Antibody edits against a DUF469 domain-containing protein

Target, a DUF469 domain-containing protein from Pseudomonadota: MAKNRSRRLRKKMHIDEFQELGFSVAWRFPEGTSEEQVDKTVDDFINDVIEPNKLAFDGSGYLAWEGLICMQEIGKCTEEHQAIVRKWLEEHKLEEVRTSELFDVWWD

Starting antibody Fv: VH: QVQLVQSGAEVKKPGASVKVSCKASGYRLFRYYIHWVRQAPGQGLEWMGYISPGLGIIKYNEKFKGKATMTSDTSASTAYMELSSLRSDDTAVYYCARTKSPVHPLDYWGQGTTVTVSS VL: DIVMTQSPSTLSASVGDRVTITCKASQSVWSVLAWYQQKPGKAPKLLISDASTLQSGVPSRFSGSGSGTEFTLTISSLQPDDFATYFCQQYLIEPITFGQGTKLEIK

Modelled complex:
Amino acid sequence: MAKNRSRRLRKKMHIDEFQELGFSVAWRFPEGTSEEQVDKTVDDFINDVIEPNKLAFDGSGYLAWEGLICMQEIGKCTEEHQAIVRKWLEEHKLEEVRTSELFDVWWD
Amino acid sequence: QVQLVQSGAEVKKPGASVKVSCKASGYRLFRYYIHWVRQAPGQGLEWMGYISPGLGIIKYNEKFKGKATMTSDTSASTAYMELSSLRSDDTAVYYCARTKSPVHPLDYWGQGTTVTVSS
Amino acid sequence: DIVMTQSPSTLSASVGDRVTITCKASQSVWSVLAWYQQKPGKAPKLLISDASTLQSGVPSRFSGSGSGTEFTLTISSLQPDDFATYFCQQYLIEPITFGQGTKLEIK
């Protein structure tokens, strides 16, 4: 999901109040996973984790996946968000699950 | 503008080691993957592995496991690859190149570092 | 490992010609294939991603097609700057592998 760039730029002048913290996530589907199975799992991830926690996910992949997770609204992701994401991915037997540290998404 | 600048050519004797650097500018190394690719004289391209500093991932092509060691220093915007126990068949040009994600191919390449191993 | 086999190994052509280079994968790579151009003494340059997506700044005379195990790179009207070696690359399954290259030479 894209954020309004104009809005972000105006808000950077008030650092802590407008800081948006997010994190990267990466995982891998086992070899032999079909495209249909990949699509279903990603849809389930969005419906089970991302939407209920008011998160946004901007990711892509084929068998290896990487994406950015941030809040749907202006805000800061937390270590609990990282843990919930990692737990769900591991429970769904995805391989090589990693999350980055929290970082200021406006920096990148 | 995105740029990857590699360290200069090296001439080494068998048994030595060499550390090649790859300095990134125009972007933040933290959220990207740096791959290493070698090209022996007159031959094609061979993927050696990658490092993702932000995700804490290092992956080696099994062929180079034990030969190559990849590290990074995000504060210096630099990735490194060290080759150990050099042999004459390690003579090649070594490239660094980046990807943003698994759906992206190698979009920017360093200029290459020639490593010559001769007795 | 997925073996990528290019044909022909060498291609001689004249300015203005339409040329086609073929890449075969030993197993399906879906459409997860890139094409690179390399000139002597230089690093490879990305031309096409995802089998058919032209990279920014690459002339529109370059195009790619294919899926699964067979892919083509086409140059619709060859220019002097296009004489180089071309590599395909799959990036679906690690290790990432390249074709052996096709050298495009001036006739």

The site spans target strands carrying Ser24 to Arg28, Ser60 and Glu66. Target loops add Tyr62, Leu63, Glu96, Arg98 and the tail from Phe103 to Asp108, and a helix supplies Glu35. Numbering is sequential along each chain and follows no antibody scheme. All structures and outcomes here are computed predictions, with nothing measured in a laboratory. Each candidate is made from, and compared with, the best design so far, called the reference.

1. Does light-chain W30R help or harm binding? It helps greatly in the prediction. Tryptophan rests against target Glu35, Tyr62 and Leu63, whereas arginine keeps Tyr62 and forms a salt bridge with Glu35. Pairing that charge probably outweighs the contacts lost elsewhere, including a hydrogen bond from light-chain Asp50 to target Tyr62. This candidate becomes the reference.

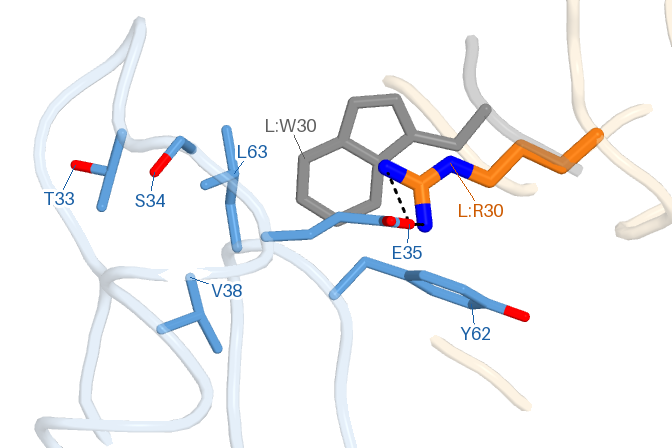
Light-chain W30R, old side chain gray and new orange, with target residues including Glu35, Tyr62 and Leu63 in blue. These views use one predicted model apiece and draw its polar contacts as dashes; a bond that most other predictions lack is treated as absent in the text.

2. Would heavy-chain K59P be worth keeping? No, predicted binding declines sharply. Lysine pairs with target Glu96, despite lying near the like charge of target Arg28. Proline only grazes that arginine and loses the salt bridge, and its rigid ring may also strain the CDR-H2 backbone.

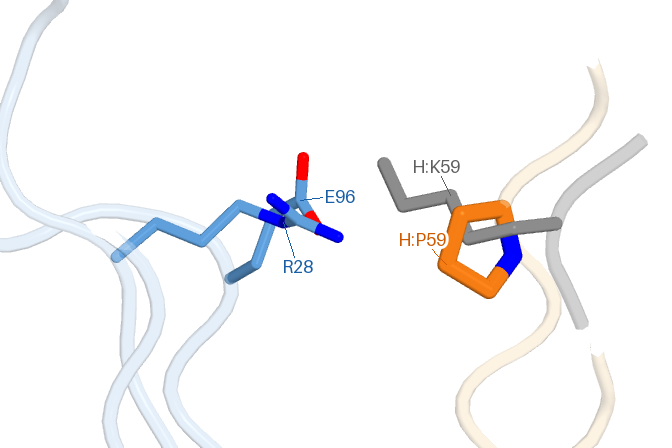
Heavy-chain K59P with target Arg28 and Glu96.

3. Would light-chain E94D strengthen the grip? No, the modelled grip weakens. Both acids form a salt bridge from CDR-L3 to target Arg28, so the contacts do not explain the decline. The shorter aspartate may reach its partner with poorer geometry.

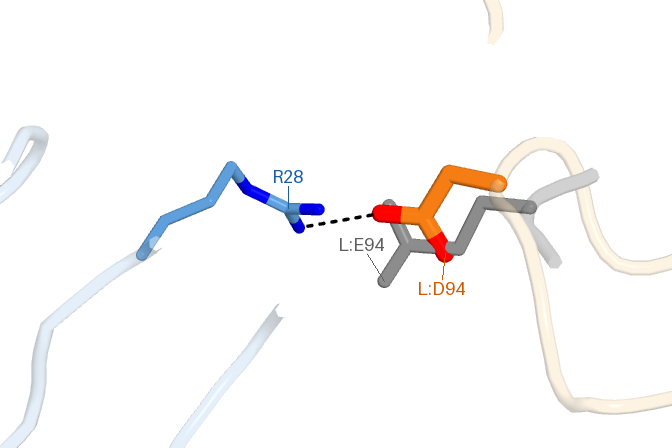
Light-chain E94D with target Arg28.

4. How would binding shift with heavy-chain G56E and light-chain V32A? It is expected to stay about level, so neither is kept. Heavy-chain position 56 retains its backbone hydrogen bond to target Arg98. Light-chain Ala32 loses the valine's contact with target Tyr62, apparently at little cost.

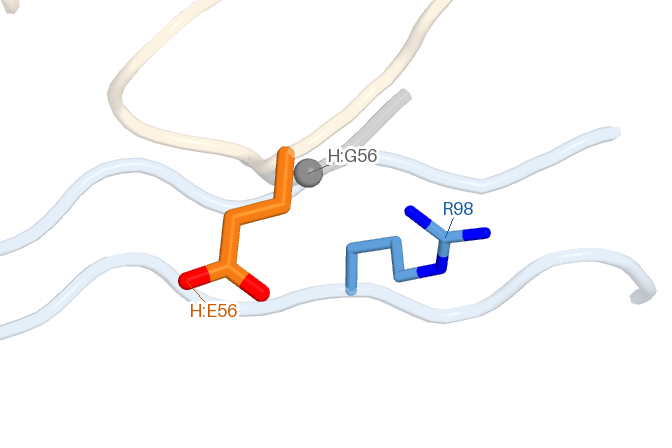
Heavy-chain G56E with target Arg98.

5. Do heavy-chain V103T and H104Y make the antibody bind better? No, it is predicted to bind worse. In CDR-H3, threonine keeps the valine's contacts with target Gly61 and Tyr62 and adds Ala64. Tyrosine hydrogen-bonds to target Ser60, which histidine only brushes. These gains leave the decline unexplained, and neither edit can be blamed alone.

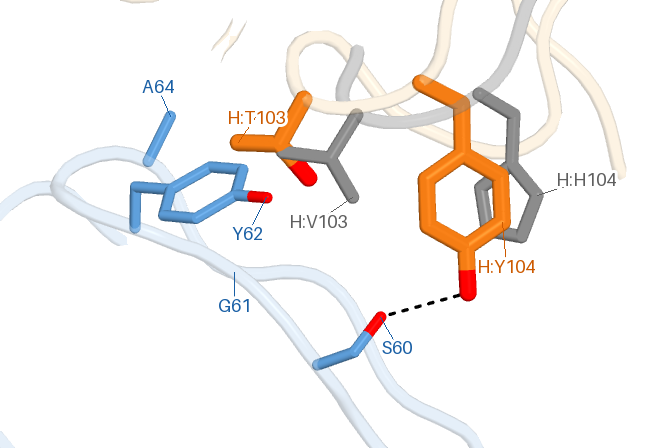
Heavy-chain V103T and H104Y with target Ser60, Gly61, Tyr62 and Ala64.

6. With heavy-chain L55R, would the antibody hold on more firmly? No, far less firmly, by prediction. This CDR-H2 leucine nestles among target Ser24 to Ala26, Glu66 and Arg98 to Ser100. With arginine, the antibody cannot be placed reliably. A long, charged side chain probably fits badly where a compact, nonpolar one is buried.

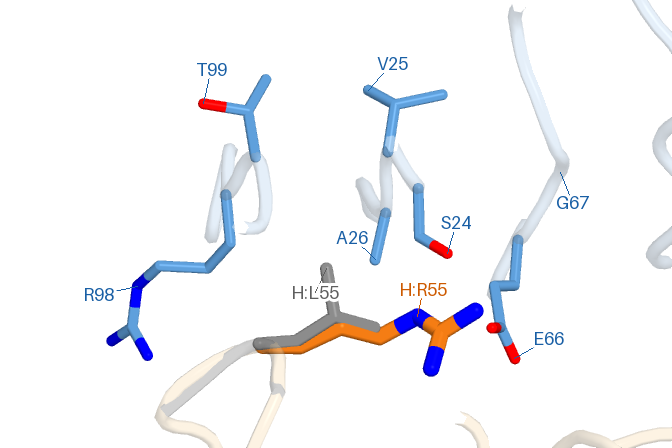
Heavy-chain L55R laid onto the reference's pose, with target residues including Ser24, Ala26, Glu66 and Arg98.

7. Do heavy-chain Y33S and light-chain V32A help or harm? Neither, really: predicted binding is similar, and the reference stays. Serine gives up most of the tyrosine's contact with target Glu66, while alanine here still meets target Tyr62. Neither larger side chain seems essential.

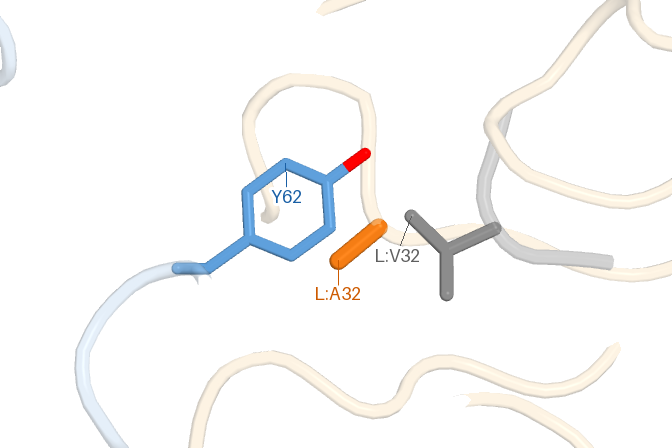
Light-chain V32A with target Tyr62.

8. Would heavy-chain R28I and Y33E be worth adopting? No, computed binding falls steeply. In the reference, the CDR-H1 arginine hydrogen-bonds to the backbone of target Asp104, lies against Trp107 and pairs with Asp108, while the tyrosine meets target Glu66. The candidate has no dependable pose. Losing the arginine's charge and putting an acid near target Glu66 could each contribute.

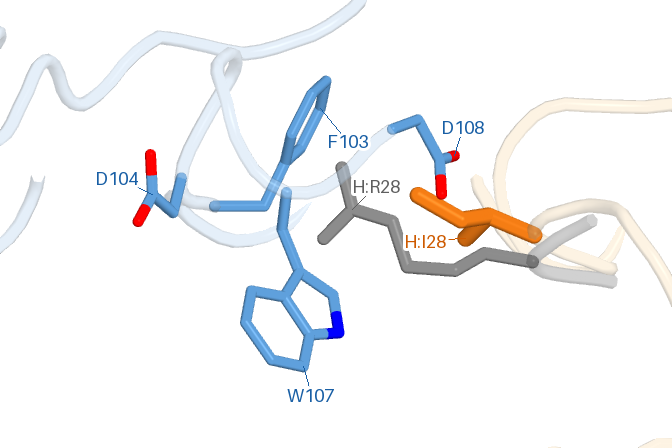
Heavy-chain R28I laid onto the reference's pose, with target Phe103, Asp104, Trp107 and Asp108.

9. Would heavy-chain G56E alone tighten the grip? No, predicted binding stays roughly where it is, and the edit is set aside. The hydrogen bond to target Arg98 comes from the backbone, which both residues supply, and the glutamate side chain adds no contact.

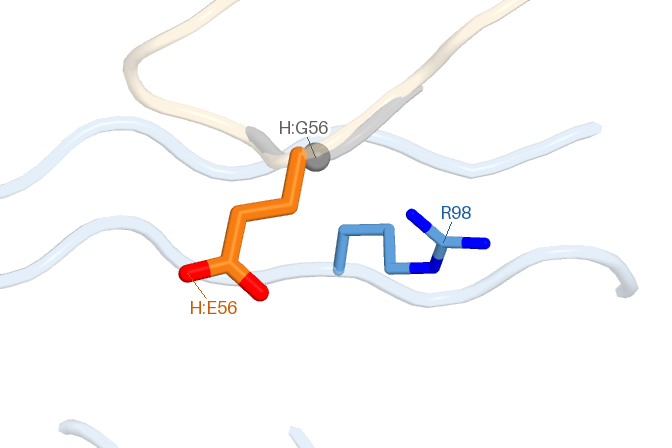
Heavy-chain G56E beside target Arg98.

10. How would binding shift with heavy-chain V103L? Hardly at all in the prediction, so valine stays. Both nonpolar side chains lie against target Gly61 and Tyr62, suggesting that there is room for a little more bulk but no reward for it.

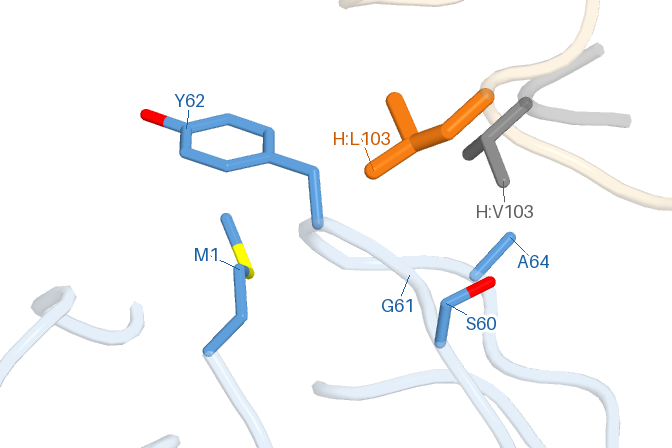
Heavy-chain V103L with target residues including Ser60, Gly61, Tyr62 and Ala64.

11. Does heavy-chain I57W improve binding? No, modelled binding gets worse. Isoleucine leans on target Arg98, and tryptophan reaches Glu96 as well. However, neighbouring heavy-chain Gly56 loses its backbone hydrogen bond to that arginine. The large ring may unsettle CDR-H2, although candidate 10 loses the same bond without a clear penalty.

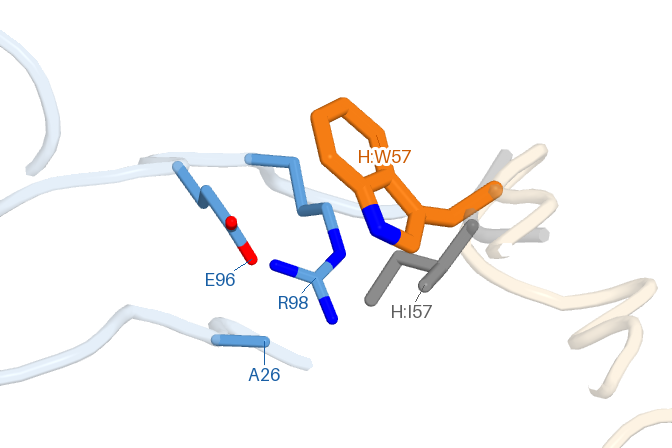
Heavy-chain I57W with target Ala26, Glu96 and Arg98.

12. With heavy-chain S52N and light-chain I93L, would the hold be firmer? Yes, it is predicted to be firmer. Neither residue at heavy-chain position 52 makes a lasting target contact. Light-chain Leu93 reaches target Tyr62, which isoleucine misses, while light-chain Val32 lets go of that ring. The leucine's different branching may suit this surface, but the two edits' effects cannot be separated. Both enter the reference.

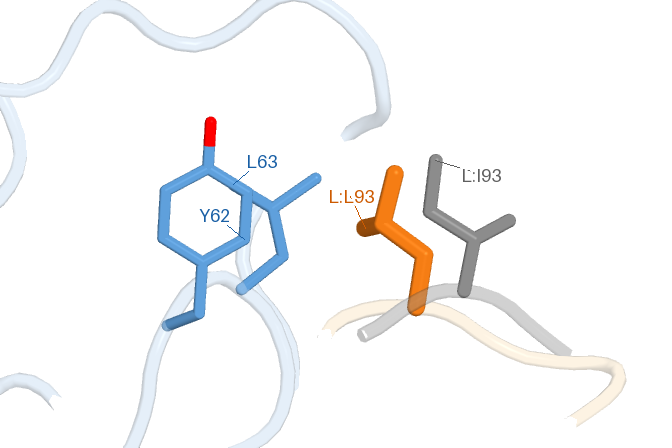
Light-chain I93L with target Tyr62 and Leu63.

13. Does heavy-chain K100N help or harm? It harms predicted binding. Lysine and asparagine alike only skim target Glu66, so local contacts offer no explanation. Elsewhere, heavy-chain Arg28 and Arg31 lose their salt bridges to target Asp108, which may point to an indirect effect of this CDR-H3 edit.

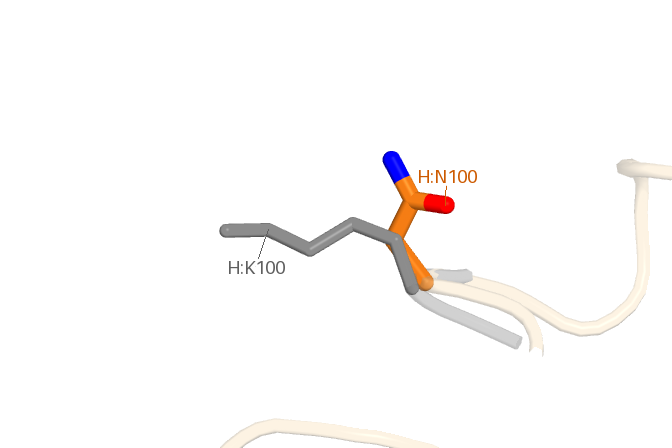
Heavy-chain K100N, with no target residue near enough to draw.

14. Would heavy-chain G54Q and light-chain R30L be worth keeping? No, predicted binding drops greatly. Glutamine hydrogen-bonds to target Ser24 and meets Ser100 and Phe103, where glycine makes only glancing contacts. Leucine retains target Tyr62 but loses the salt bridge to Glu35. That loss fits the lesson of candidate 1, although replacing a flexible glycine could also be costly.

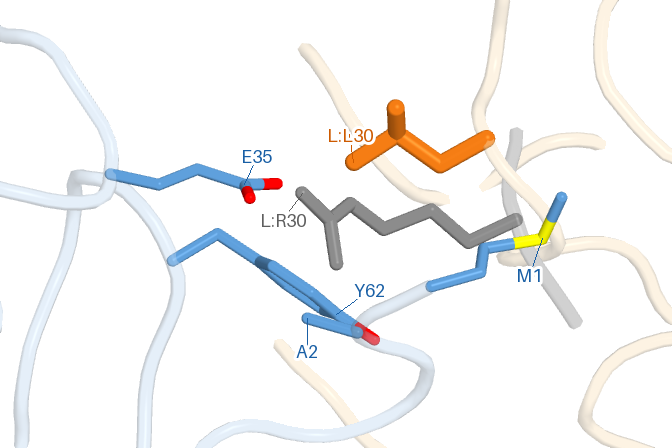
Light-chain R30L with target residues including Glu35 and Tyr62.

15. Would heavy-chain L55D and light-chain S31T strengthen the grip? No, the computed grip is far weaker, and no trustworthy pose emerges. The original serine makes no steady target contact, whereas the leucine sits between target Ser24 to Ala26 and Arg98 to Ser100. Given candidate 6, burying a charge there is the likelier cause, though this pair does not isolate it.

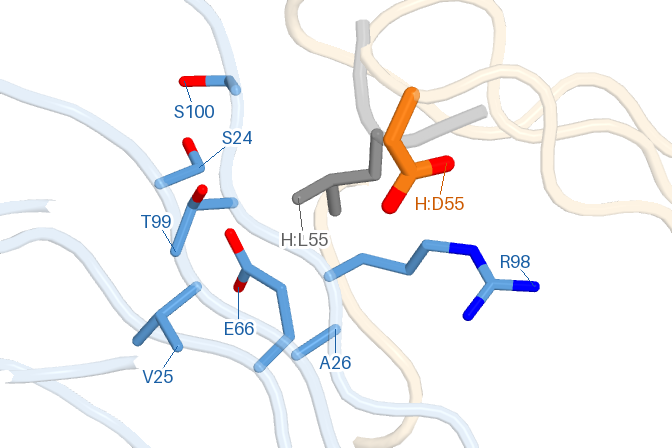
Heavy-chain L55D laid onto the reference's pose, with target residues including Ser24 to Ala26 and Arg98 to Ser100.

16. How would binding shift with heavy-chain Y33S and light-chain I96Y? It is expected to strengthen, and both edits are kept. Neither residue at light-chain position 96 steadily touches the target. Serine largely withdraws from target Glu66, which gains a hydrogen bond from heavy-chain Asn52 and a contact with heavy-chain Leu55. Removing the ring may make room for the asparagine, which candidate 7 lacks, but I96Y could also act indirectly.

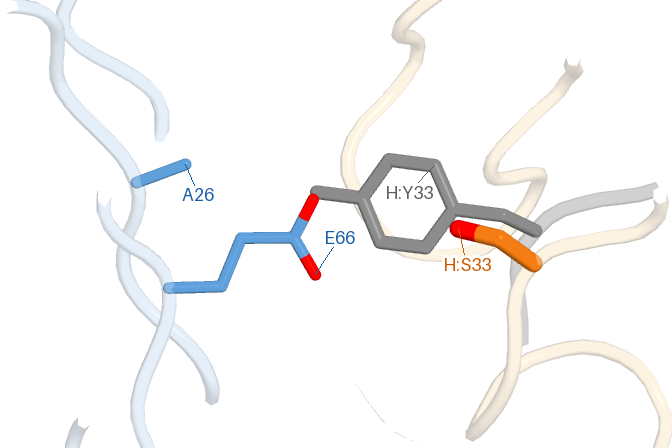
Heavy-chain Y33S with target Ala26 and Glu66.

Candidate 16 is the best overall, with a confidently modelled interface and far better predicted binding than the start. It carries heavy-chain Y33S and S52N and light-chain W30R, I93L and I96Y.

Final sequence: VH: QVQLVQSGAEVKKPGASVKVSCKASGYRLFRYSIHWVRQAPGQGLEWMGYINPGLGIIKYNEKFKGKATMTSDTSASTAYMELSSLRSDDTAVYYCARTKSPVHPLDYWGQGTTVTVSS VL: DIVMTQSPSTLSASVGDRVTITCKASQSVRSVLAWYQQKPGKAPKLLISDASTLQSGVPSRFSGSGSGTEFTLTISSLQPDDFATYFCQQYLLEPYTFGQGTKLEIK

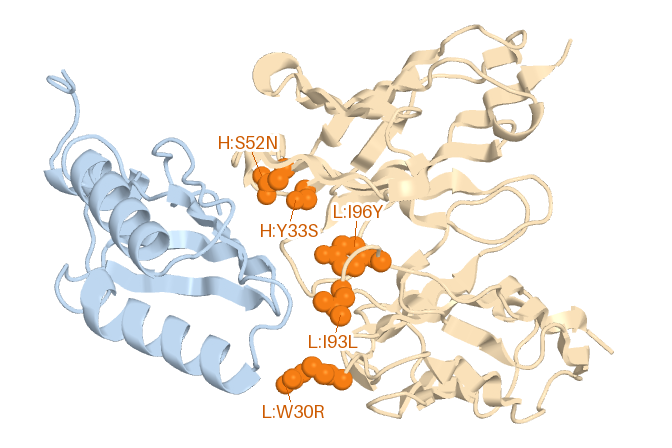
The final complex, target pale blue and antibody pale orange, with side chains that differ from the start as orange spheres.

The predictions favor a nonpolar anchor supported by matched charges. Heavy-chain Leu55 is the anchor, lodged beside target Ala26 and Arg98. Light-chain Arg30 pairs with target Glu35, heavy-chain Lys59 with target Glu96, heavy-chain Arg28 and Arg31 with target Asp108, and light-chain Glu94 with target Arg28. In the best design, light-chain Leu92 and Leu93 cover target Tyr62, and heavy-chain Asn52 gives target Glu66 a polar partner. Heavy-chain position 103 accepts valine or leucine, and position 100 prefers lysine to asparagine.

They argue against a charge at heavy-chain position 55, proline at 59 and tryptophan at 57, and against shortening light-chain Glu94 or removing the positive charge of light-chain Arg30. Extra contacts alone are a poor guide, since several candidates gain them and are still predicted to bind worse.